# Minibinder variants against a Brevundimonas winged helix-turn-helix protein

The target was a winged helix-turn-helix domain-containing protein from Brevundimonas.

Target sequence: MTETSFQLWFRLRSPKGAIGPGKVRLLEAVRETGSLSAAARTQGMSYRRAWQLVDDARTAAGCALIATTQGGRGGGGASLTAAGAQLVDEYRRLEAAMNALAHDALARIDALNEEG

Starting binder sequence: SEEGEIVIKLISPKELSEEEREVFAEIGKELAKFAVKELGMPPVFEEVEWKDNRVLVRAILEDLEDEEEEEEEEE

The predicted pose of the binder on its target:
Amino acid sequence: MTETSFQLWFRLRSPKGAIGPGKVRLLEAVRETGSLSAAARTQGMSYRRAWQLVDDARTAAGCALIATTQGGRGGGGASLTAAGAQLVDEYRRLEAAMNALAHDALARIDALNEEG
Amino acid sequence: SEEGEIVIKLISPKELSEEEREVFAEIGKELAKFAVKELGMPPVFEEVEWKDNRVLVRAILEDLEDEEEEEEEEE
Repeated sequence: MTETSFQLWFRLRSPKGAIGPGKVRLLEAVRETGSLSAAARTQGMSYRRAWQLVDDARTAAGCALIATTQGGRGGGGASLTAAGAQLVDEYRRLEAAMNALAHDALARIDALNEEG
Repeated sequence: SEEGEIVIKLISPKELSEEEREVFAEIGKELAKFAVKELGMPPVFEEVEWKDNRVLVRAILEDLEDEEEEEEEEE
């Protein structure tokens, strides 16, 4: 049983910027935690850097990906816009499809790497 | 003109032999073609780069409505 493994990483670039796994993980963390501050902490980055990534992602996508509330300072929340949720979902769907394709292809090619 | 691209990395937990790198490169190319089709644009150019335990594949997502088609006919 010779199962070759790998990690898939991909990034989509346009003239306006790029969307890669780091920005997607941060957006997912915002959805899960309801707070950019908490999301940044789960990703091991400062709040300021998290805002930079969110702004970079907004620029790359051409639309707002996060909605914030101004209820209480320091207590305000954050959530994904409809576009933000769609972006994350489509990114993960594409990732899953590519992983499935790669495993199929690798299984057929692994027969060439058999050794006794 | 500036066009989009997709960059794909296949990262092995083990060091890759030369033969294994070629296999990963072919898989990366197929993934790039698949991704570009899912995004609705065919790739114009593919580039493969090897480094240590990873293979990098880059596919250019280009809408052929601009000058590049005319540049190819410069002869």

All structures and outcomes here were predicted by computer, and none was measured in an experiment.

## I27T

The replacement I27T, in the binder's first helix, was predicted to stabilize the complex relative to the starting design. Isoleucine had packed against target A102 and L106; threonine kept both and added A105. Its smaller branched side chain may have fitted more closely against this alanine-rich helical face. The variant became the template, the best design so far and the basis for subsequent replacements and comparisons.

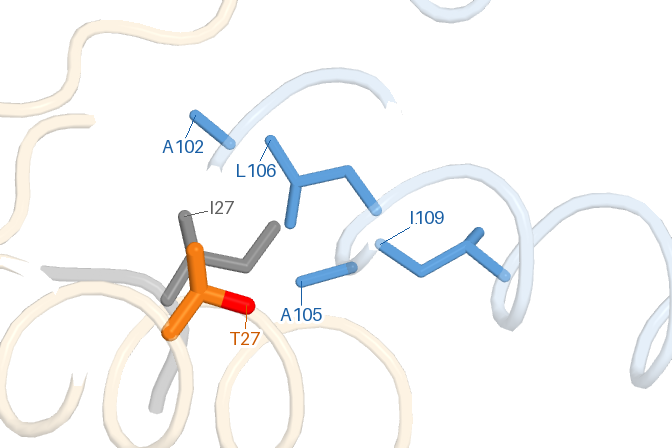
Binder I27T beside target A102, A105, L106 and I109, with the old side chain gray, the new one orange and target residues blue. Only one of the repeated predictions is pictured each time, with dashes for its possible hydrogen bonds; the discussion ignores those that don't recur across predictions.

## E5G, V7E and V23A

Together, E5G, V7E and V23A were predicted to stabilize the complex, and all were carried into the template. On the binder's first strand, G5 kept the backbone hydrogen bond to target R13 but lost the glutamate's packing and salt bridge. E7 gave up valine's packing on target W9, kept the backbone bond to R11, and lay against both R11 and R13, forming salt bridges.

In the helix, A23 still touched target I109, while binder L39 gained contact with L94. Moving the negative charge within reach of both arginines plausibly helped, although no replacement was tested alone.

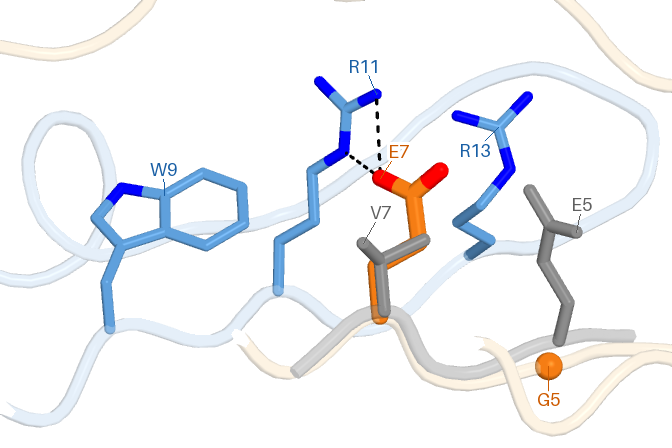
Binder V7E and E5G with target W9, R11 and R13.

## K9R, E69M and E73K

Combining K9R, E69M and E73K left predicted stability about the same, so the template stood. Arginine on the binder's strand matched lysine's backbone bonding and packing with target W9, though binder E7 lost its salt bridge to R13. Tail positions 69 and 73 had no consistent target contact before or after.

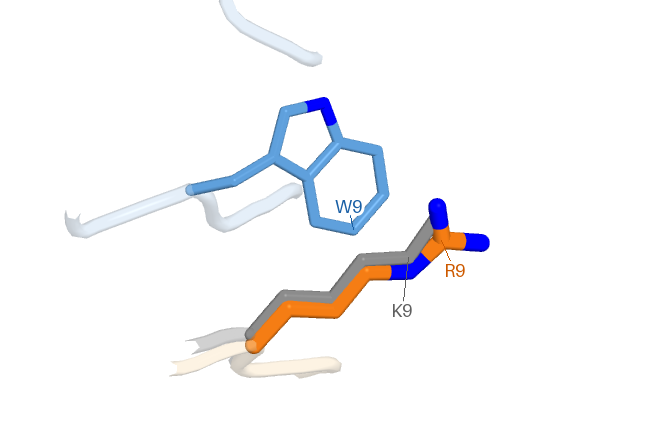
Binder K9R next to target W9.

## E2N

E2N had no appreciable effect on predicted stability and was not kept. The glutamate, in the binder's N-terminal loop, had only grazed target S14 and P15, so little was lost when asparagine made no lasting contact.

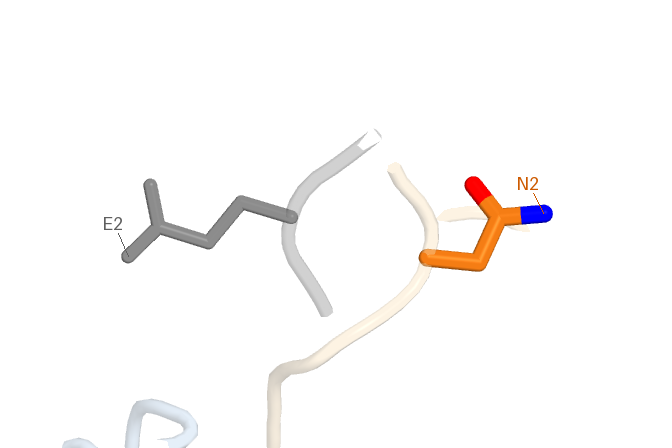
Binder E2N, with the old binder overlaid on the new pose and no target residue near enough to draw.

## E2R and E74L

With E2R and E74L, the modelled complex was about as stable as before, and the template was retained. Arginine lost the glutamate's faint contact with target S14 and P15, and tail position 74 stayed unengaged. Neither removing nor reversing the charge at position 2 seemed to matter.

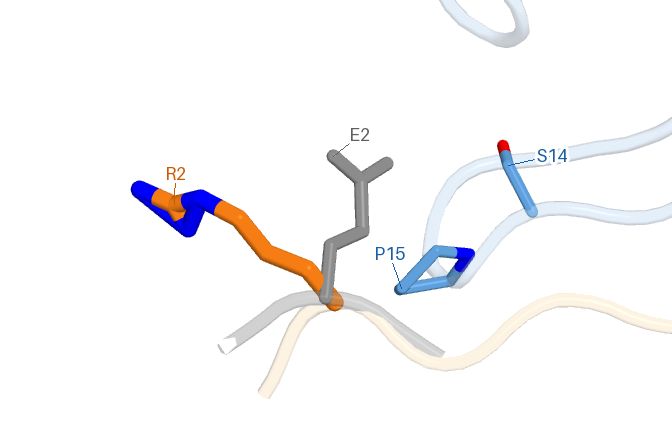
Binder E2R near target S14 and P15.

## E67R

E67R was predicted to be neutral and was set aside. The glutamate in the binder's acidic tail had no persistent partner, and arginine only brushed target R13, probably too lightly for their like charges to matter.

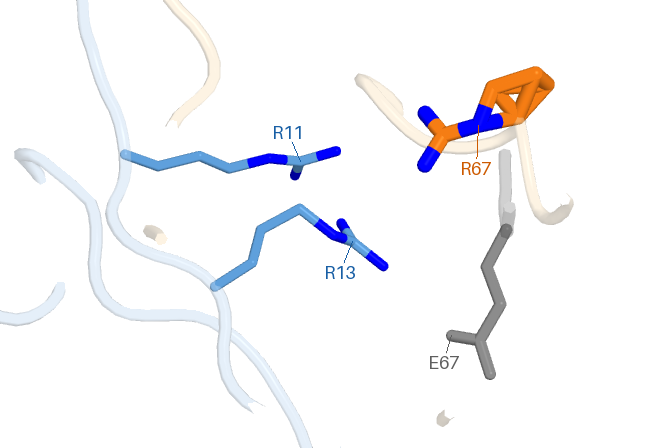
Binder E67R near target R11 and R13, with the old binder overlaid on the new pose.

## E3N, G4K and L31F

The variant carrying E3N, G4K and L31F was predicted to destabilize the complex and was dropped. Binder loop positions 3 and 4 remained at the fringe, around target R13 to P15. In the helix, F31 kept leucine's contacts with target M98, L101 and A102 and also reached F6 and L8.

Binder T27 gained target F6 but lost A102, F24 lost L106, and P13 lost S5. The larger ring may have displaced its neighbors, although the loss of glycine's flexibility at position 4 could also have contributed.

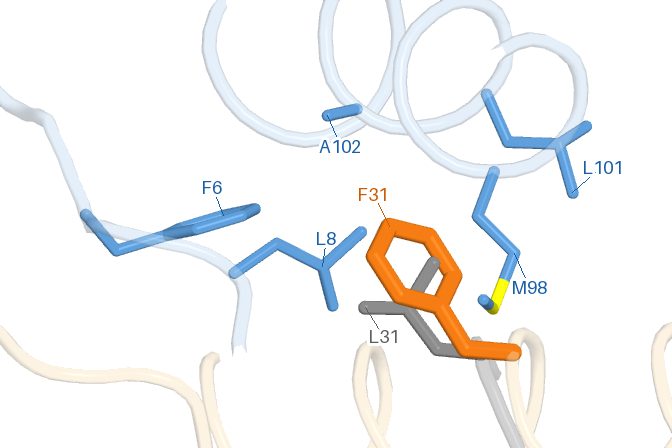
Binder L31F among target F6, L8, M98, L101 and A102.

## A23G and E65L

Predicted stability barely moved with A23G and E65L, and neither was adopted. Without alanine's methyl group, helix position 23 went from packing on target I109 to skimming L106 and I109, suggesting that this contact contributed little. Tail position 65 had no regular partner in either form.

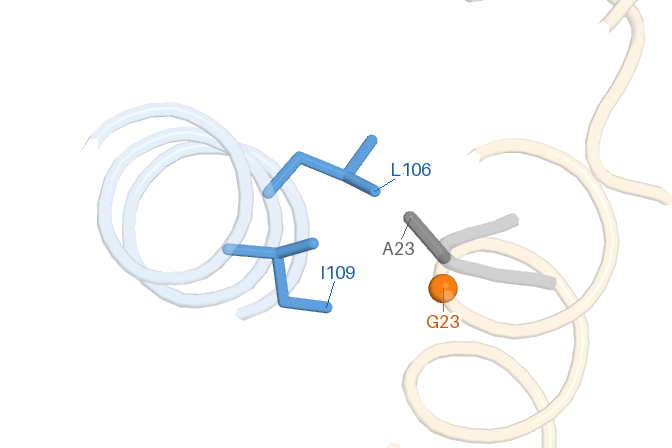
Binder A23G opposite target L106 and I109.

## K9Y and E38V

K9Y with E38V was also neutral in the prediction, leaving the template in place. Tyrosine preserved the strand's backbone bonding and packing with target W9 and added a hydrogen bond to R11, while binder E7 stopped packing on that arginine. In the helix, V38 touched target L94 as glutamate had, and E19 gained a hydrogen bond to N113. Gains and losses may have cancelled.

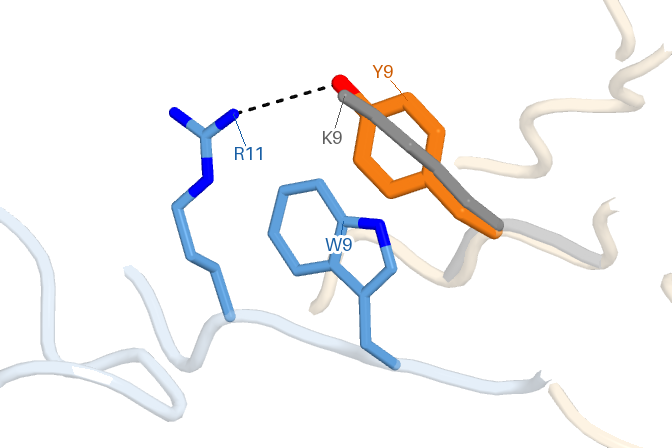
Binder K9Y with target W9 and R11.

## I11N, F34Y and E67D

The replacements I11N, F34Y and E67D made no clear difference to predicted stability and were not retained. N11 kept the strand's hydrogen bond to target Q7, a backbone interaction that needs no particular side chain. In the helix, Y34 covered target L94, A97, M98 and L101 just as phenylalanine had. Binder E38 lost L94, and D67 in the tail came just within reach of R13.

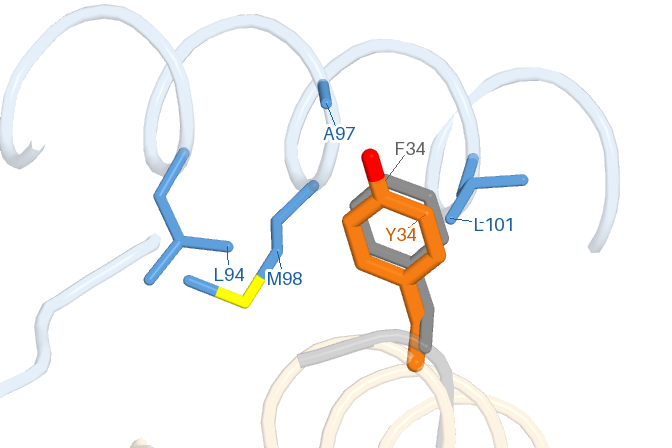
Binder F34Y against target L94, A97, M98 and L101.

## A23S and E70K

The complex was predicted to be equally stable, or nearly so, with A23S and E70K, and the template stayed. Serine packed on target I109 like alanine, so this helix position apparently tolerated a small polar group. Tail position 70 found no stable partner with either charge.

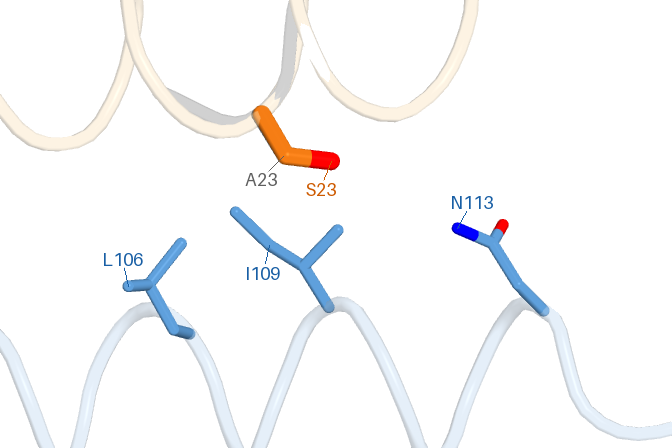
Binder A23S near target L106, I109 and N113.

## E19Y and E67D

E19Y and E67D produced no real shift in predicted stability and were not carried forward. Early in the binder's helix, tyrosine traded glutamate's marginal contact with target N113 for packing on I109. The previously unengaged position 67 now formed a salt bridge with target R13. The contacts did not explain why these additions brought no gain.

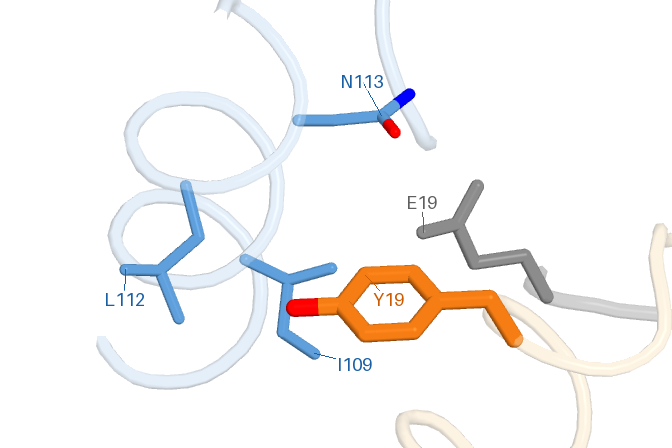
Binder E19Y near target I109, L112 and N113.

## F24K, E72F and E73I

Introducing F24K, E72F and E73I was predicted to destabilize the complex, so the template was kept. From the binder's helix, F24 had packed on target T4, F6 and L106, whereas lysine retained only L106. Neither tail position engaged the target before or after. Exchanging an aromatic ring for a charged chain beside nonpolar residues was the likeliest cause, though it was not isolated.

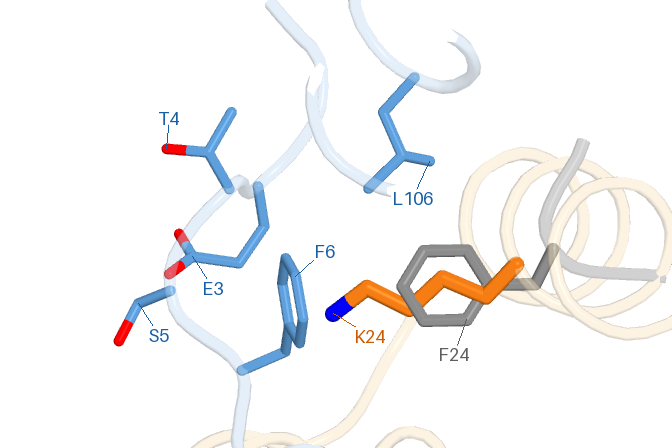
Binder F24K with target E3, T4, S5, F6 and L106.

## E3K, E30D and E69R

For E3K, E30D and E69R, the predicted effect was negligible, and none entered the template. The shorter aspartate at helix position 30 lost glutamate's salt bridge to target R108, while binder E20 gained a hydrogen bond to N113. K3 grazed target P15 as well as S14, and position 69 remained unengaged. The R108 bridge thus appeared dispensable in this combination.

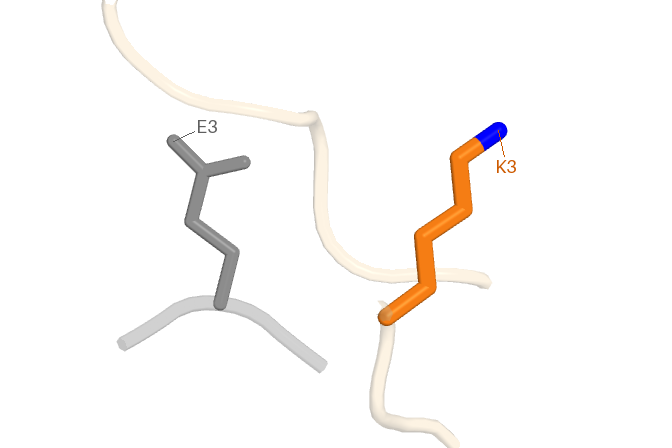
Binder E3K, with the old binder overlaid on the new pose and no target residue in drawing range.

## L31M and E73W

Pairing L31M with E73W was predicted to destabilize the complex, and the variant was discarded. Methionine kept target M98 and A102 but exchanged leucine's contact with L101 for L8, and binder I6 gained M98. The previously free tail now engaged: W73 packed on target W9, F10 and R11, while E75 formed a salt bridge with R49 and touched L53.

The added contacts brought no net benefit. Methionine may have fitted less well than branched leucine, or the tail may have interfered beside the paired strands.

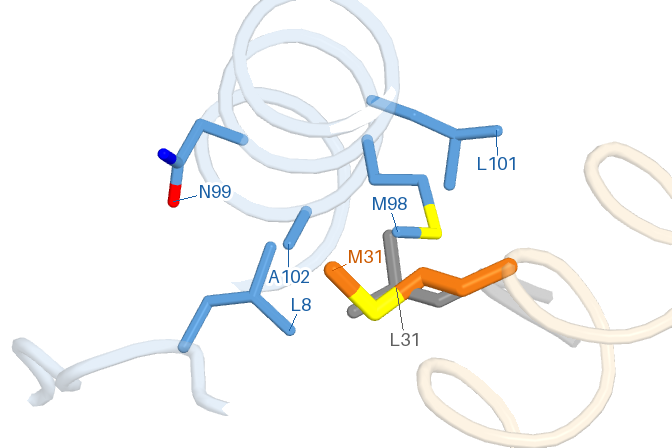
Binder L31M among target L8, M98, N99, L101 and A102.

## E3K

On its own, E3K left predicted stability essentially unchanged and was not adopted. Lysine again added only a glancing contact with target P15 to that with S14, consistent with charge mattering little in this binder loop.

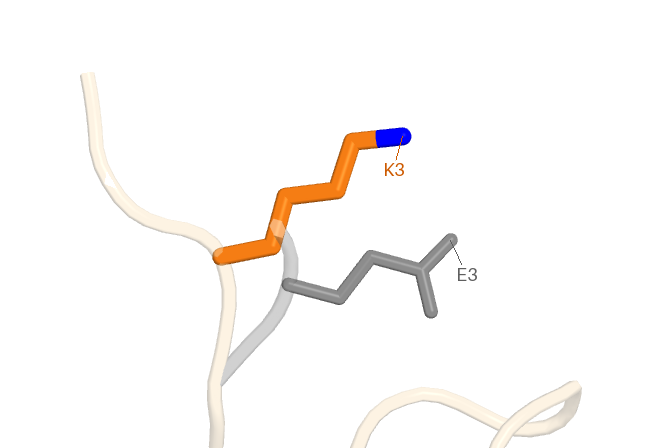
Binder E3K, with no target residue close enough to be shown.

## F24Y and A35V

F24Y and A35V, both in the binder's helix, were predicted to stabilize the complex and gave a new template. Tyrosine kept the ring's packing on target F6 and L106, lost T4, and gained a hydrogen bond to the backbone of S5. V35 packed on target M98, where alanine had only brushed L94 and M98.

Meanwhile, binder I6 lost target F10, T27 lost A105, and F34 lost L94. The new hydrogen bond, the fuller nonpolar packing or both may have outweighed these losses.

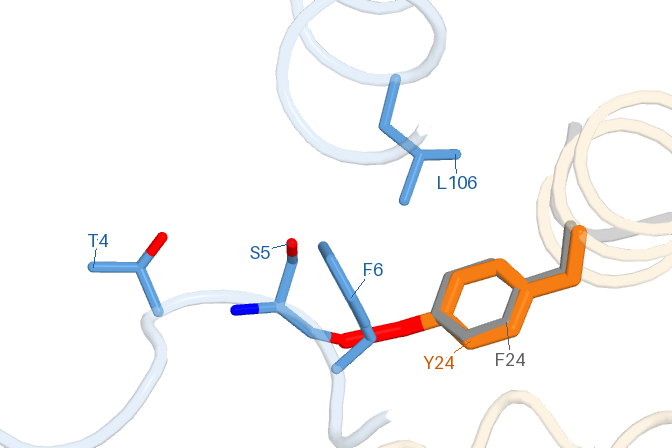
Binder F24Y with target T4, S5, F6 and L106.

## G4N, K9R and R21K

G4N, K9R and R21K together were predicted to destabilize the complex, and the template remained. N4 only grazed target R13 to P15, and helix position 21 had no steady partner either way. R9 kept its interactions with target W9 but sat close to the like-charged R11. Repulsion was possible, but K9R had appeared in a neutral variant earlier, so losing glycine at position 4 was also a candidate.

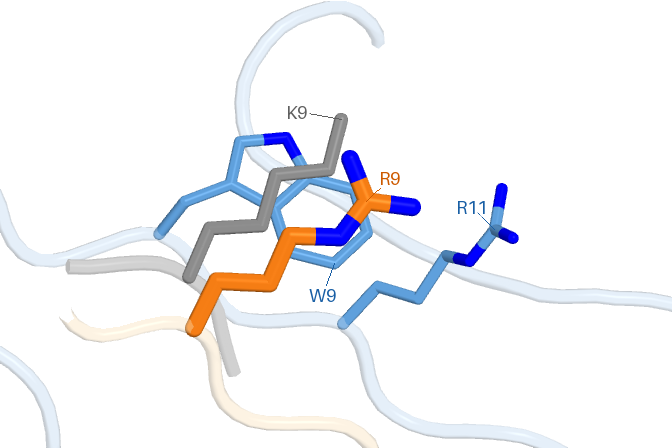
Binder K9R beside target W9 and R11.

## The final design and what the target favors

The best design carried E5G, V7E, V23A, F24Y, I27T and A35V. Its complex was predicted to be far more stable than the starting one, with a confidently modelled interface.

Final binder sequence: SEEGGIEIKLISPKELSEEEREAYAETGKELAKFVVKELGMPPVFEEVEWKDNRVLVRAILEDLEDEEEEEEEEE

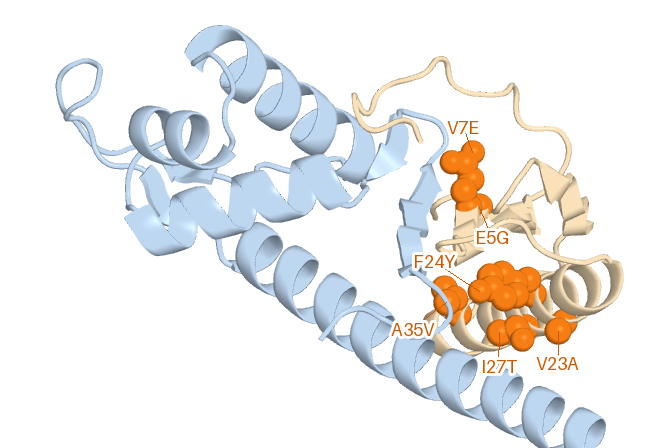
The final complex, with the target pale blue, the binder pale orange and side chains that differ from the start as orange spheres.

The predictions favored a binder strand paired with the target's, through backbone hydrogen bonds from positions 5, 7, 9 and 11 to target R13, R11, W9 and Q7. Glutamate at 7 suited the arginines, and nonpolar I6 and L10 covered target L12, F6 and L8. Position 9 accepted long or aromatic side chains against W9.

Along the binder's helix, the predictions favored a small residue at 23 facing target I109, tyrosine at 24 for F6, L106 and the S5 backbone, and threonine at 27 against A102 and L106. Leucine at 31, an aromatic ring at 34 and valine at 35 covered the nonpolar patch around target M98 and L101. Only I27T improved the prediction in isolation; the other retained replacements came in groups.

Lysine at 24, phenylalanine or methionine at 31, and replacements of G4 appeared only in variants predicted to be less stable, so they seemed best avoided, though none was tested alone. Changing charges at positions 2 and 3 or adding contacts from the acidic tail offered no predicted benefit.